User: The target is a thioesterase family protein from Stappiaceae, possibly just one domain of it.

Target sequence: MSIAVSRQAFNVLPDWVDYNGHMGDFAYGIAFSRSVTALMEEIGLDESYRTENEATLYTLEMRIGYQRECHEGDTFTVGTRVLAVDVKRMHLYQEMLDESGERLAWCEQVLLHVARKSGQPKAAPFPPIVAARLEGLQRAQRDQPYPDWLNRRTGIG

Starting nanobody, numbered sequentially along the chain: QVQLVETGGGLVQAGGSLRLSCAASGRNSRNLIMAWFRQAPGTEREFVALIFSSGKAFYADSVKGRFVISRDNDKNMAYLQMNSLKSEDTAIYYCGANWEVSLDSPSSEKQYKYWGQGTQVTVSS

Folding the sequences together gives this model.
Amino acid sequence: MSIAVSRQAFNVLPDWVDYNGHMGDFAYGIAFSRSVTALMEEIGLDESYRTENEATLYTLEMRIGYQRECHEGDTFTVGTRVLAVDVKRMHLYQEMLDESGERLAWCEQVLLHVARKSGQPKAAPFPPIVAARLEGLQRAQRDQPYPDWLNRRTGIG
Amino acid sequence: QVQLVETGGGLVQAGGSLRLSCAASGRNSRNLIMAWFRQAPGTEREFVALIFSSGKAFYADSVKGRFVISRDNDKNMAYLQMNSLKSEDTAIYYCGANWEVSLDSPSSEKQYKYWGQGTQVTVSS
Repeated sequence: MSIAVSRQAFNVLPDWVDYNGHMGDFAYGIAFSRSVTALMEEIGLDESYRTENEATLYTLEMRIGYQRECHEGDTFTVGTRVLAVDVKRMHLYQEMLDESGERLAWCEQVLLHVARKSGQPKAAPFPPIVAARLEGLQRAQRDQPYPDWLNRRTGIG
Repeated sequence: QVQLVETGGGLVQAGGSLRLSCAASGRNSRNLIMAWFRQAPGTEREFVALIFSSGKAFYADSVKGRFVISRDNDKNMAYLQMNSLKSEDTAIYYCGANWEVSLDSPSSEKQYKYWGQGTQVTVSS
């Protein structure tokens, strides 16, 4: 796999299932959110950066589509693509796949870089190194298909 | 709260076999992604193998074909069957675990949150 898609693997945990043994809708969200954290570590928005620069990402929008159920002990992956980036925002598309490659769910997120100025959180430009990495990730995935059913109005442009 | 305990280390002749075990216990210790790392004197920890709760496994190139990782989910155990041992396999073997791992860098020890205290494997010529 190319660096165009950040991939995080998970097992469905006991606490993630309902009494029927099916993974709950909240657990899909946990997996998608943790996969964004994994991307943040990769591009330089790790804990050290956030603490030293009083900065973080705010989720502006998150949309999840649920397509197939899964069960305790199943293994799945979340792939994260950077669809678009501007001076202070990113638009991500994520797919959750089972071990056979079938899509269990998808997610779109729009996130805003925020830094604390004079005690108040405010939108701020990405650091140059982070911006360059995001632009590289966006470029690397540019030719991959974007599903037609996702052309609703989640995004930055 | 997760605790990992390795057993099964020892002294073995080159060409021989050993089986290591890792028992997981504690709150939220089920369905972990479990891995084996090893560390020889003067080196950093080196990835050996990992296994998902589904049974899917990944191996370092240096051990492919000789080592087999497996698990028993009911007993909350992971195993490393080490065959055709070489003197280069001498190391302390550590069991590591986490609920998730990056497939872009699954061999990084940073991926694993919990660790055992290790078991010594010594391969004599």

Advisor: All structures and binding effects here come from computation, not measurement.

User: Assess whether Ser102→Lys + Leu103→Val in the nanobody damages binding to the target.

Advisor: It does; predicted binding suffers badly. In CDR3, Ser102 only grazes the target, but Leu103 forms a backbone-to-backbone hydrogen bond with target Arg7 and rests against Arg7, Ala9 and Thr77. The variant cannot be placed reliably. The shorter valine may cover that patch poorly, or lysine may be repelled by Arg7. The starting design remains the running best.

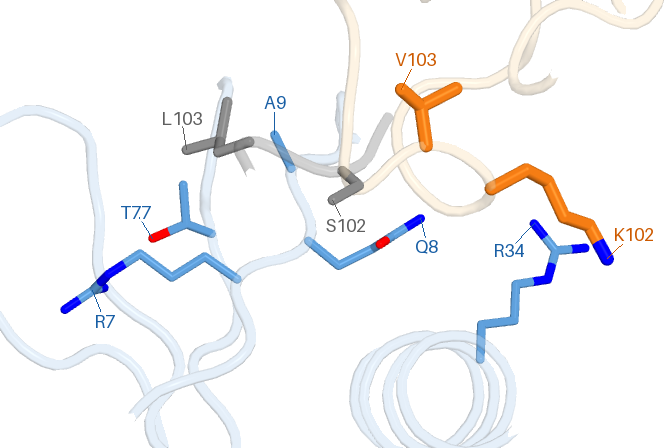
Ser102→Lys + Leu103→Val laid onto the earlier pose near target Arg7, Gln8, Ala9 and Thr77, with old side chains gray, new ones orange and target residues blue. Dashes in these pictures mark polar contacts in a single prediction; the text follows the consensus of the predictions, so the two can differ.

User: True or false: Phe52→Tyr would cost the binder some of its binding.

Advisor: True, and the predicted loss is large. Phe52 in CDR2 lies against target Ala9 and Thr75, whereas the tyrosine variant has no dependable binding pose. Only a hydroxyl is added, which suggests that the ring tip has no room or partner for a polar group. Phe52 stays.

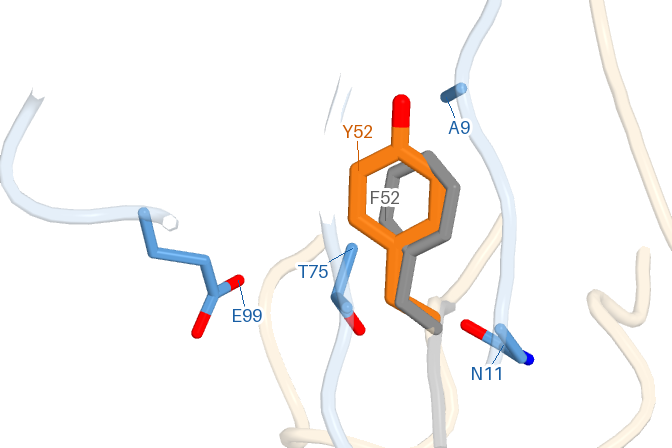
Phe52→Tyr beside target Ala9, Asn11, Thr75 and Glu99.

User: Is the Ser53→His + Lys56→Tyr variant going to bind the target worse?

Advisor: Yes, it is predicted to be far worse. Ser53 in CDR2 hydrogen-bonds to target Asn11 and the Gly73 backbone; histidine touches both but loses the bonds. Lys56 leans on target Glu99, while tyrosine finds no lasting contact. The binder's Glu100 also loses its salt bridge to target Arg34. Either ring may fit poorly, and neither is kept.

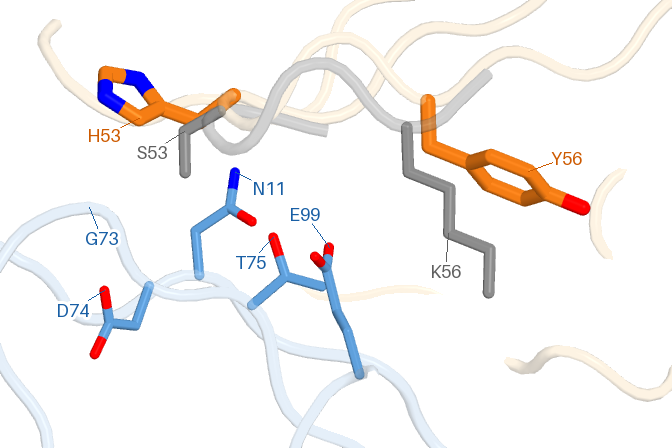
Ser53→His + Lys56→Tyr near target Asn11, Gly73 and Glu99.

User: What's the binding outcome of Phe52→Leu + Ser54→Thr?

Advisor: A predicted reduction. Leucine only brushes target Ala9, where phenylalanine covers Ala9 and Thr75. Threonine touches target Glu99 but lacks serine's hydrogen bonds to it and Thr75. In CDR1, the binder's Asn31 also lets go of target Val12, Pro14 and Glu72. New bonds elsewhere apparently fail to compensate, and the running best is unchanged.

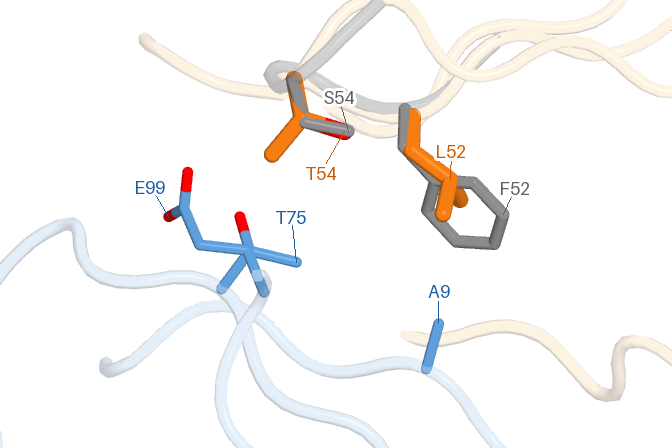
Phe52→Leu + Ser54→Thr near target Ala9, Thr75 and Glu99, with the old binder laid onto the new pose.

User: Briefly, what is the expected effect of Asn28→Gln + Ser102→Asn?

Advisor: Essentially no effect is expected. Both original residues sit at the fringe of the interface. Gln28 in CDR1 now hydrogen-bonds to target Asp15, and Asn102 to target Gln8 and Glu42. Exposed bonds like these may merely replace bonds to water. The pair is not carried forward.

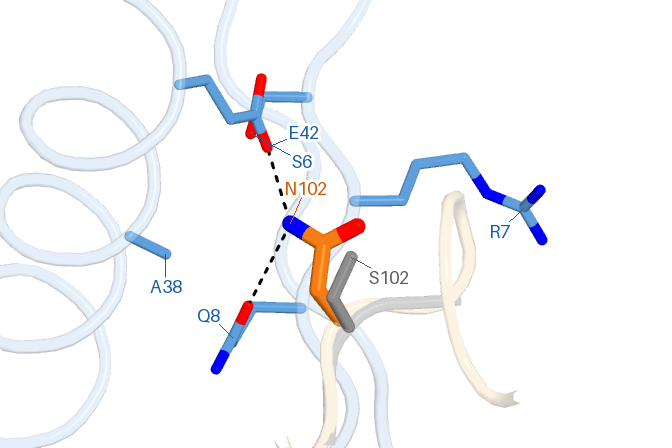
Ser102→Asn near target Arg7, Gln8 and Glu42.

User: Does Val101→Tyr favour binding or disfavour it?

Advisor: The prediction strongly disfavours it. Val101 in CDR3 pairs its backbone with that of Ala9, on a target strand. With tyrosine, no convincing complex emerges, perhaps because the large ring keeps the backbones apart. The mutation is dropped.

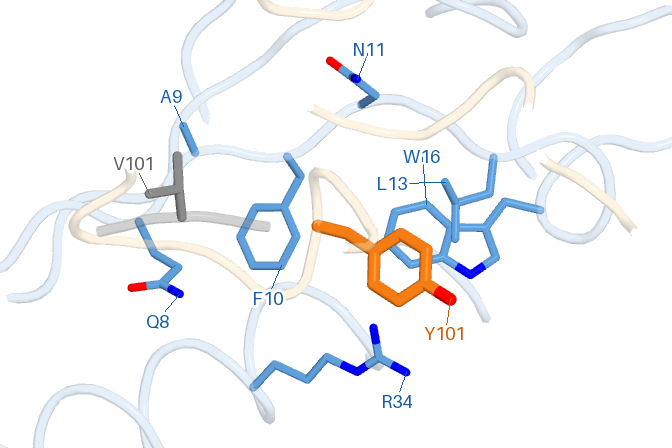
Val101→Tyr laid onto the earlier pose near target Gln8, Ala9, Phe10 and Arg34.

User: Assess whether Ser53→Val + Lys56→Phe damages binding.

Advisor: It does; modelled binding falls sharply. Valine gives up serine's bond to target Gly73, but still touches Gly73 and Asn11 and bonds to Asn11 through its backbone. Phenylalanine hardly reaches target Glu99, an acidic neighbour better suited to lysine. The binder's Asn31 and Glu100 lose hydrogen bonds to target Glu72 and Gln8, respectively. The starting design is still the running best.

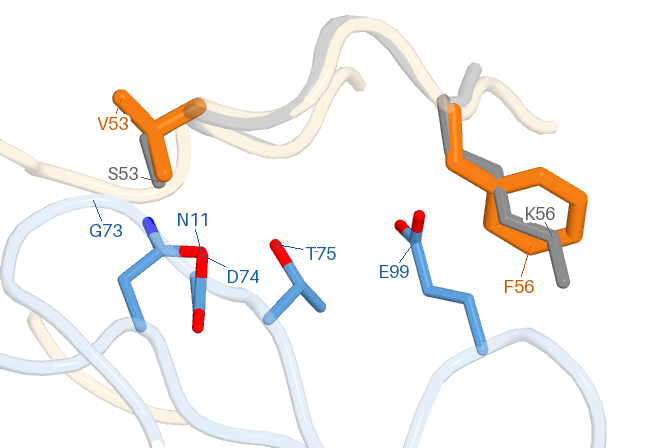
Ser53→Val + Lys56→Phe beside target Asn11, Gly73 and Glu99.

User: True or false: Ser53→Val alone would cost the binder some binding.

Advisor: False; it is predicted to gain binding. Valine again trades serine's polar contacts for a backbone bond to target Asn11, and its compact side chain probably fits well against Asn11 and Gly73. The binder's Asn31 loses its bond to target Glu72, while its Asp104 gains a salt bridge to target Arg7. This points to Phe56 as the problem in the previous step. The Val53 design becomes the running best.

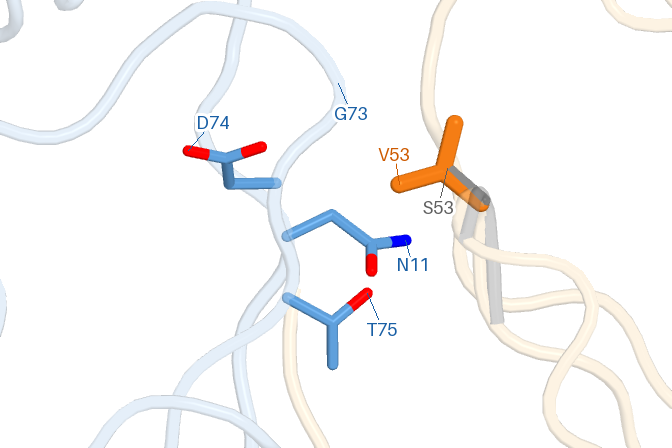
Ser53→Val next to target Asn11 and Gly73.

User: Is the Asn31→Ala + Val101→Ile variant going to bind worse?

Advisor: No, better, according to the prediction. Ala31 keeps the backbone bond to target Asn11 and exchanges contacts with Val12 and Pro14 for one with the hydrophobic Leu13. Ile101 preserves the pairing with target Ala9. The binder's Arg27 gains a salt bridge to target Asp15, and its Asn28 settles against Leu13 and Pro14, although the Asp104 salt bridge disappears. CDR1 may sit more snugly, but neither mutation can be credited alone. Both join the running best.

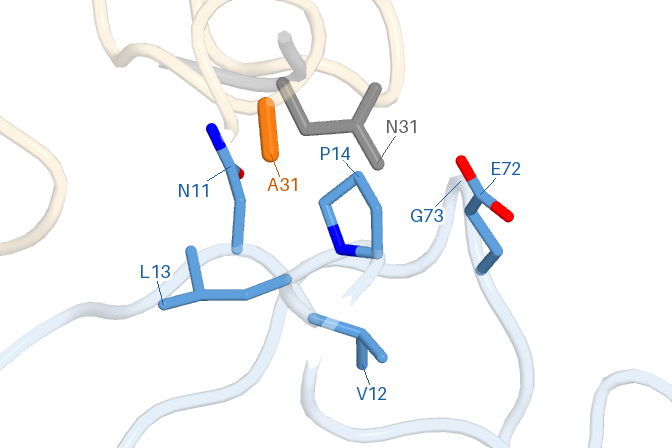
Asn31→Ala near target Asn11, Val12, Leu13 and Pro14.

User: What's the binding outcome of Trp99→His + Leu103→Gln?

Advisor: A reduction in computed binding. Both CDR3 positions keep their partners: target Leu13 for His99, and target Arg7, Ala9 and Thr77 for Gln103. However, the binder's Leu32 and Val53 lose backbone bonds to target Asn11, and its Ser54 loses the bond to Thr75. The more polar replacements may cover these surfaces less well. Neither is kept.

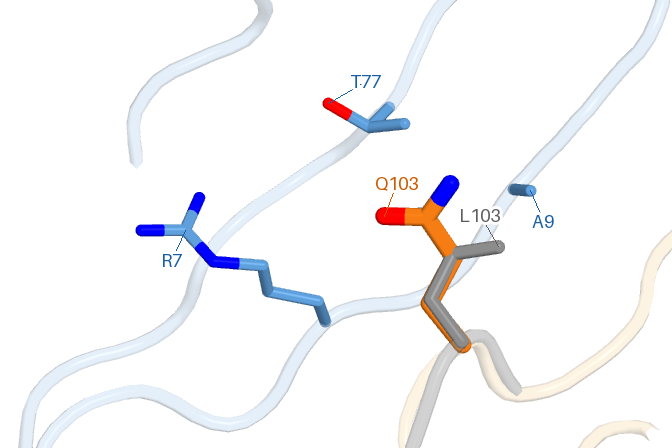
Leu103→Gln against target Arg7, Ala9 and Thr77.

User: In short, what effect is expected from Val53→Leu?

Advisor: It is expected to diminish binding. Leucine still touches target Asn11 and Gly73 but loses the backbone bond to Asn11. The binder's Ser54 and Lys56 also part from target Thr75 and Glu99, respectively, suggesting that the longer side chain nudges CDR2 away. Val53 stays.

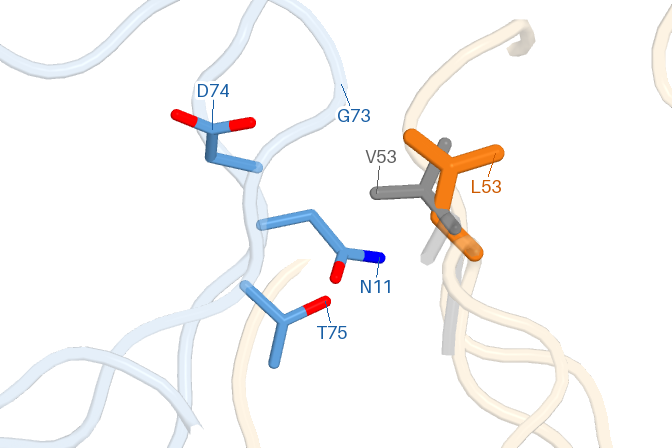
Val53→Leu beside target Asn11, Gly73 and Thr75.

User: Does Arg30→Trp + Ile101→Met favour binding or disfavour it?

Advisor: It heavily disfavours predicted binding. In the running best, Arg30 in CDR1 touches target Pro14 and forms a salt bridge with Glu72. Tryptophan contacts both, plus Gly73, but cannot pair charges, and the binder's Asn28 loses hold of target Leu13 and Asp15. Met101 retains the backbone pairing with target Ala9. The visible losses centre on CDR1, though methionine may contribute. Both are discarded.

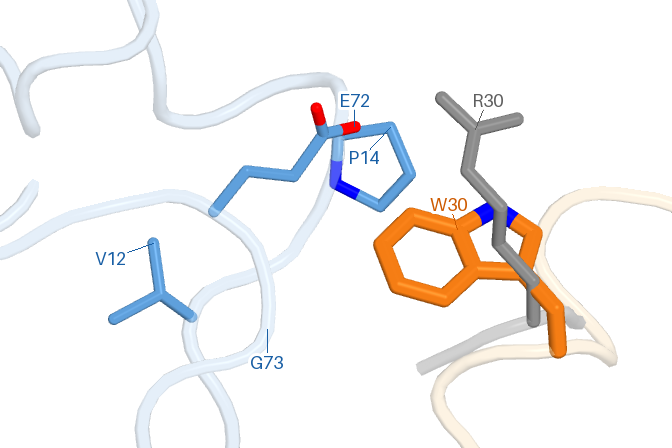
Arg30→Trp near target Pro14, Glu72 and Gly73.

User: Assess whether Val53→Ile + Ser102→Val damages binding.

Advisor: It does; predicted binding is much weaker, and the pose shifts. Like leucine, isoleucine touches target Asn11 and Gly73 without valine's backbone bond. Val102, like serine, only skims the target. The binder's Leu103 leaves target Thr77, and its Asp104 loses a bond to the Arg7 backbone. Either mutation could drive the shift, and the running best stands.

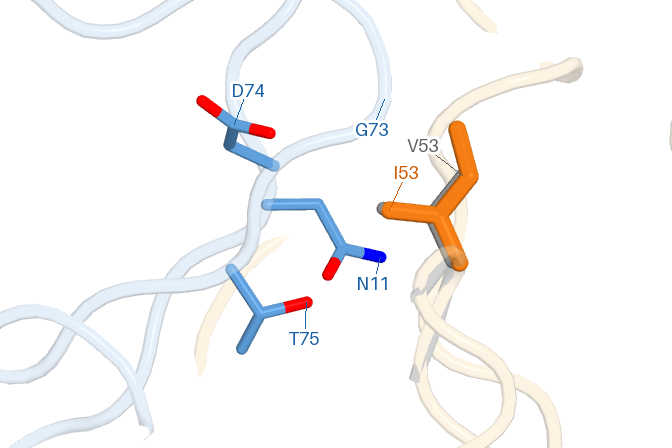
Val53→Ile next to target Asn11 and Gly73.

User: True or false: Lys56→Ser + Glu100→Asp would cost the binder some binding.

Advisor: False; the prediction shows a gain. Ser56 hydrogen-bonds to target Glu99, which lysine merely leans on. In CDR3, Asp100 keeps glutamate's salt bridge to target Arg34 and its contact with Phe10, and adds a hydrogen bond to Gln8. Shorter side chains may place their polar groups more precisely, though their separate contributions are unknown. Both enter the running best.

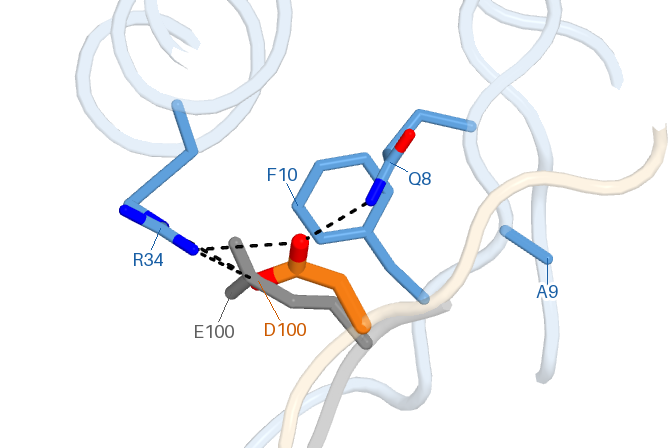
Glu100→Asp among target Gln8, Phe10 and Arg34.

User: Is the Leu32→Tyr variant going to bind worse?

Advisor: Yes, far worse in the model. Leu32 in CDR1 bonds to target Asn11 through its backbone. Tyrosine loses that bond and lies against target Leu13 instead, so the ring probably displaces the loop. Leu32 stays.

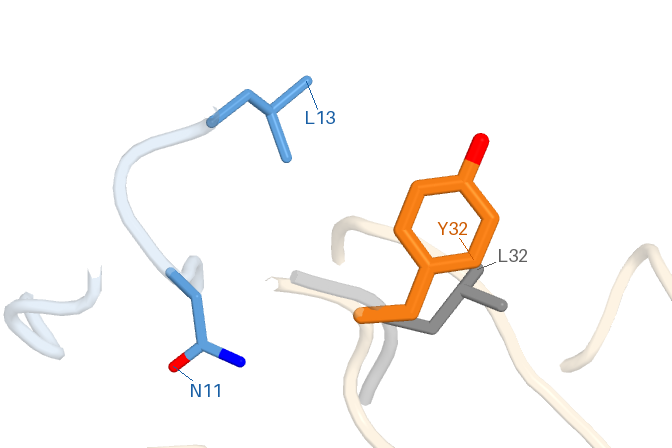
Leu32→Tyr beside target Asn11 and Leu13.

User: Which design is best overall?

Advisor: The one carrying Asn31→Ala + Ser53→Val + Lys56→Ser + Glu100→Asp + Val101→Ile. It is predicted to bind far better than the start, with a confidently modelled interface.

Final sequence: QVQLVETGGGLVQAGGSLRLSCAASGRNSRALIMAWFRQAPGTEREFVALIFVSGSAFYADSVKGRFVISRDNDKNMAYLQMNSLKSEDTAIYYCGANWDISLDSPSSEKQYKYWGQGTQVTVSS

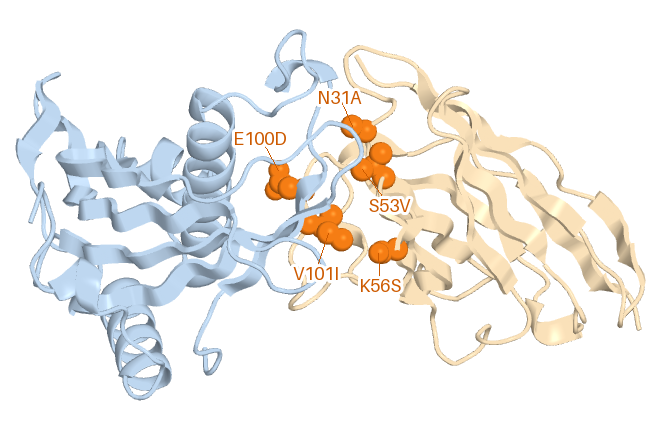
The final complex, with the target pale blue, the binder pale orange and side chains that differ from the start as orange spheres.

User: What does this target want from a binder?

Advisor: The predictions favour backbone hydrogen bonds along the target's Arg7 to Asn11 strand: binder Leu103 to Arg7, Ile101 to Ala9, and Ala31, Leu32 and Val53 to Asn11. Around these, the best designs have phenylalanine at 52, compact valine at 53, valine or isoleucine at 101, and the hydrophobic Trp99 and Leu103.

The surrounding charges are matched: binder Arg27 and Arg30 meet target Asp15 and Glu72, binder Asp100 and Asp104 meet target Arg34 and Arg7, and the small, polar Ser54 and Ser56 bond to target Glu99.

The predictions argue against tyrosine at binder positions 32, 52 and 101, aromatic rings at 56, and anything larger than valine at 53, although some of that evidence comes from paired mutations. Extra hydrogen bonds at the fringe bring no computed gain by themselves.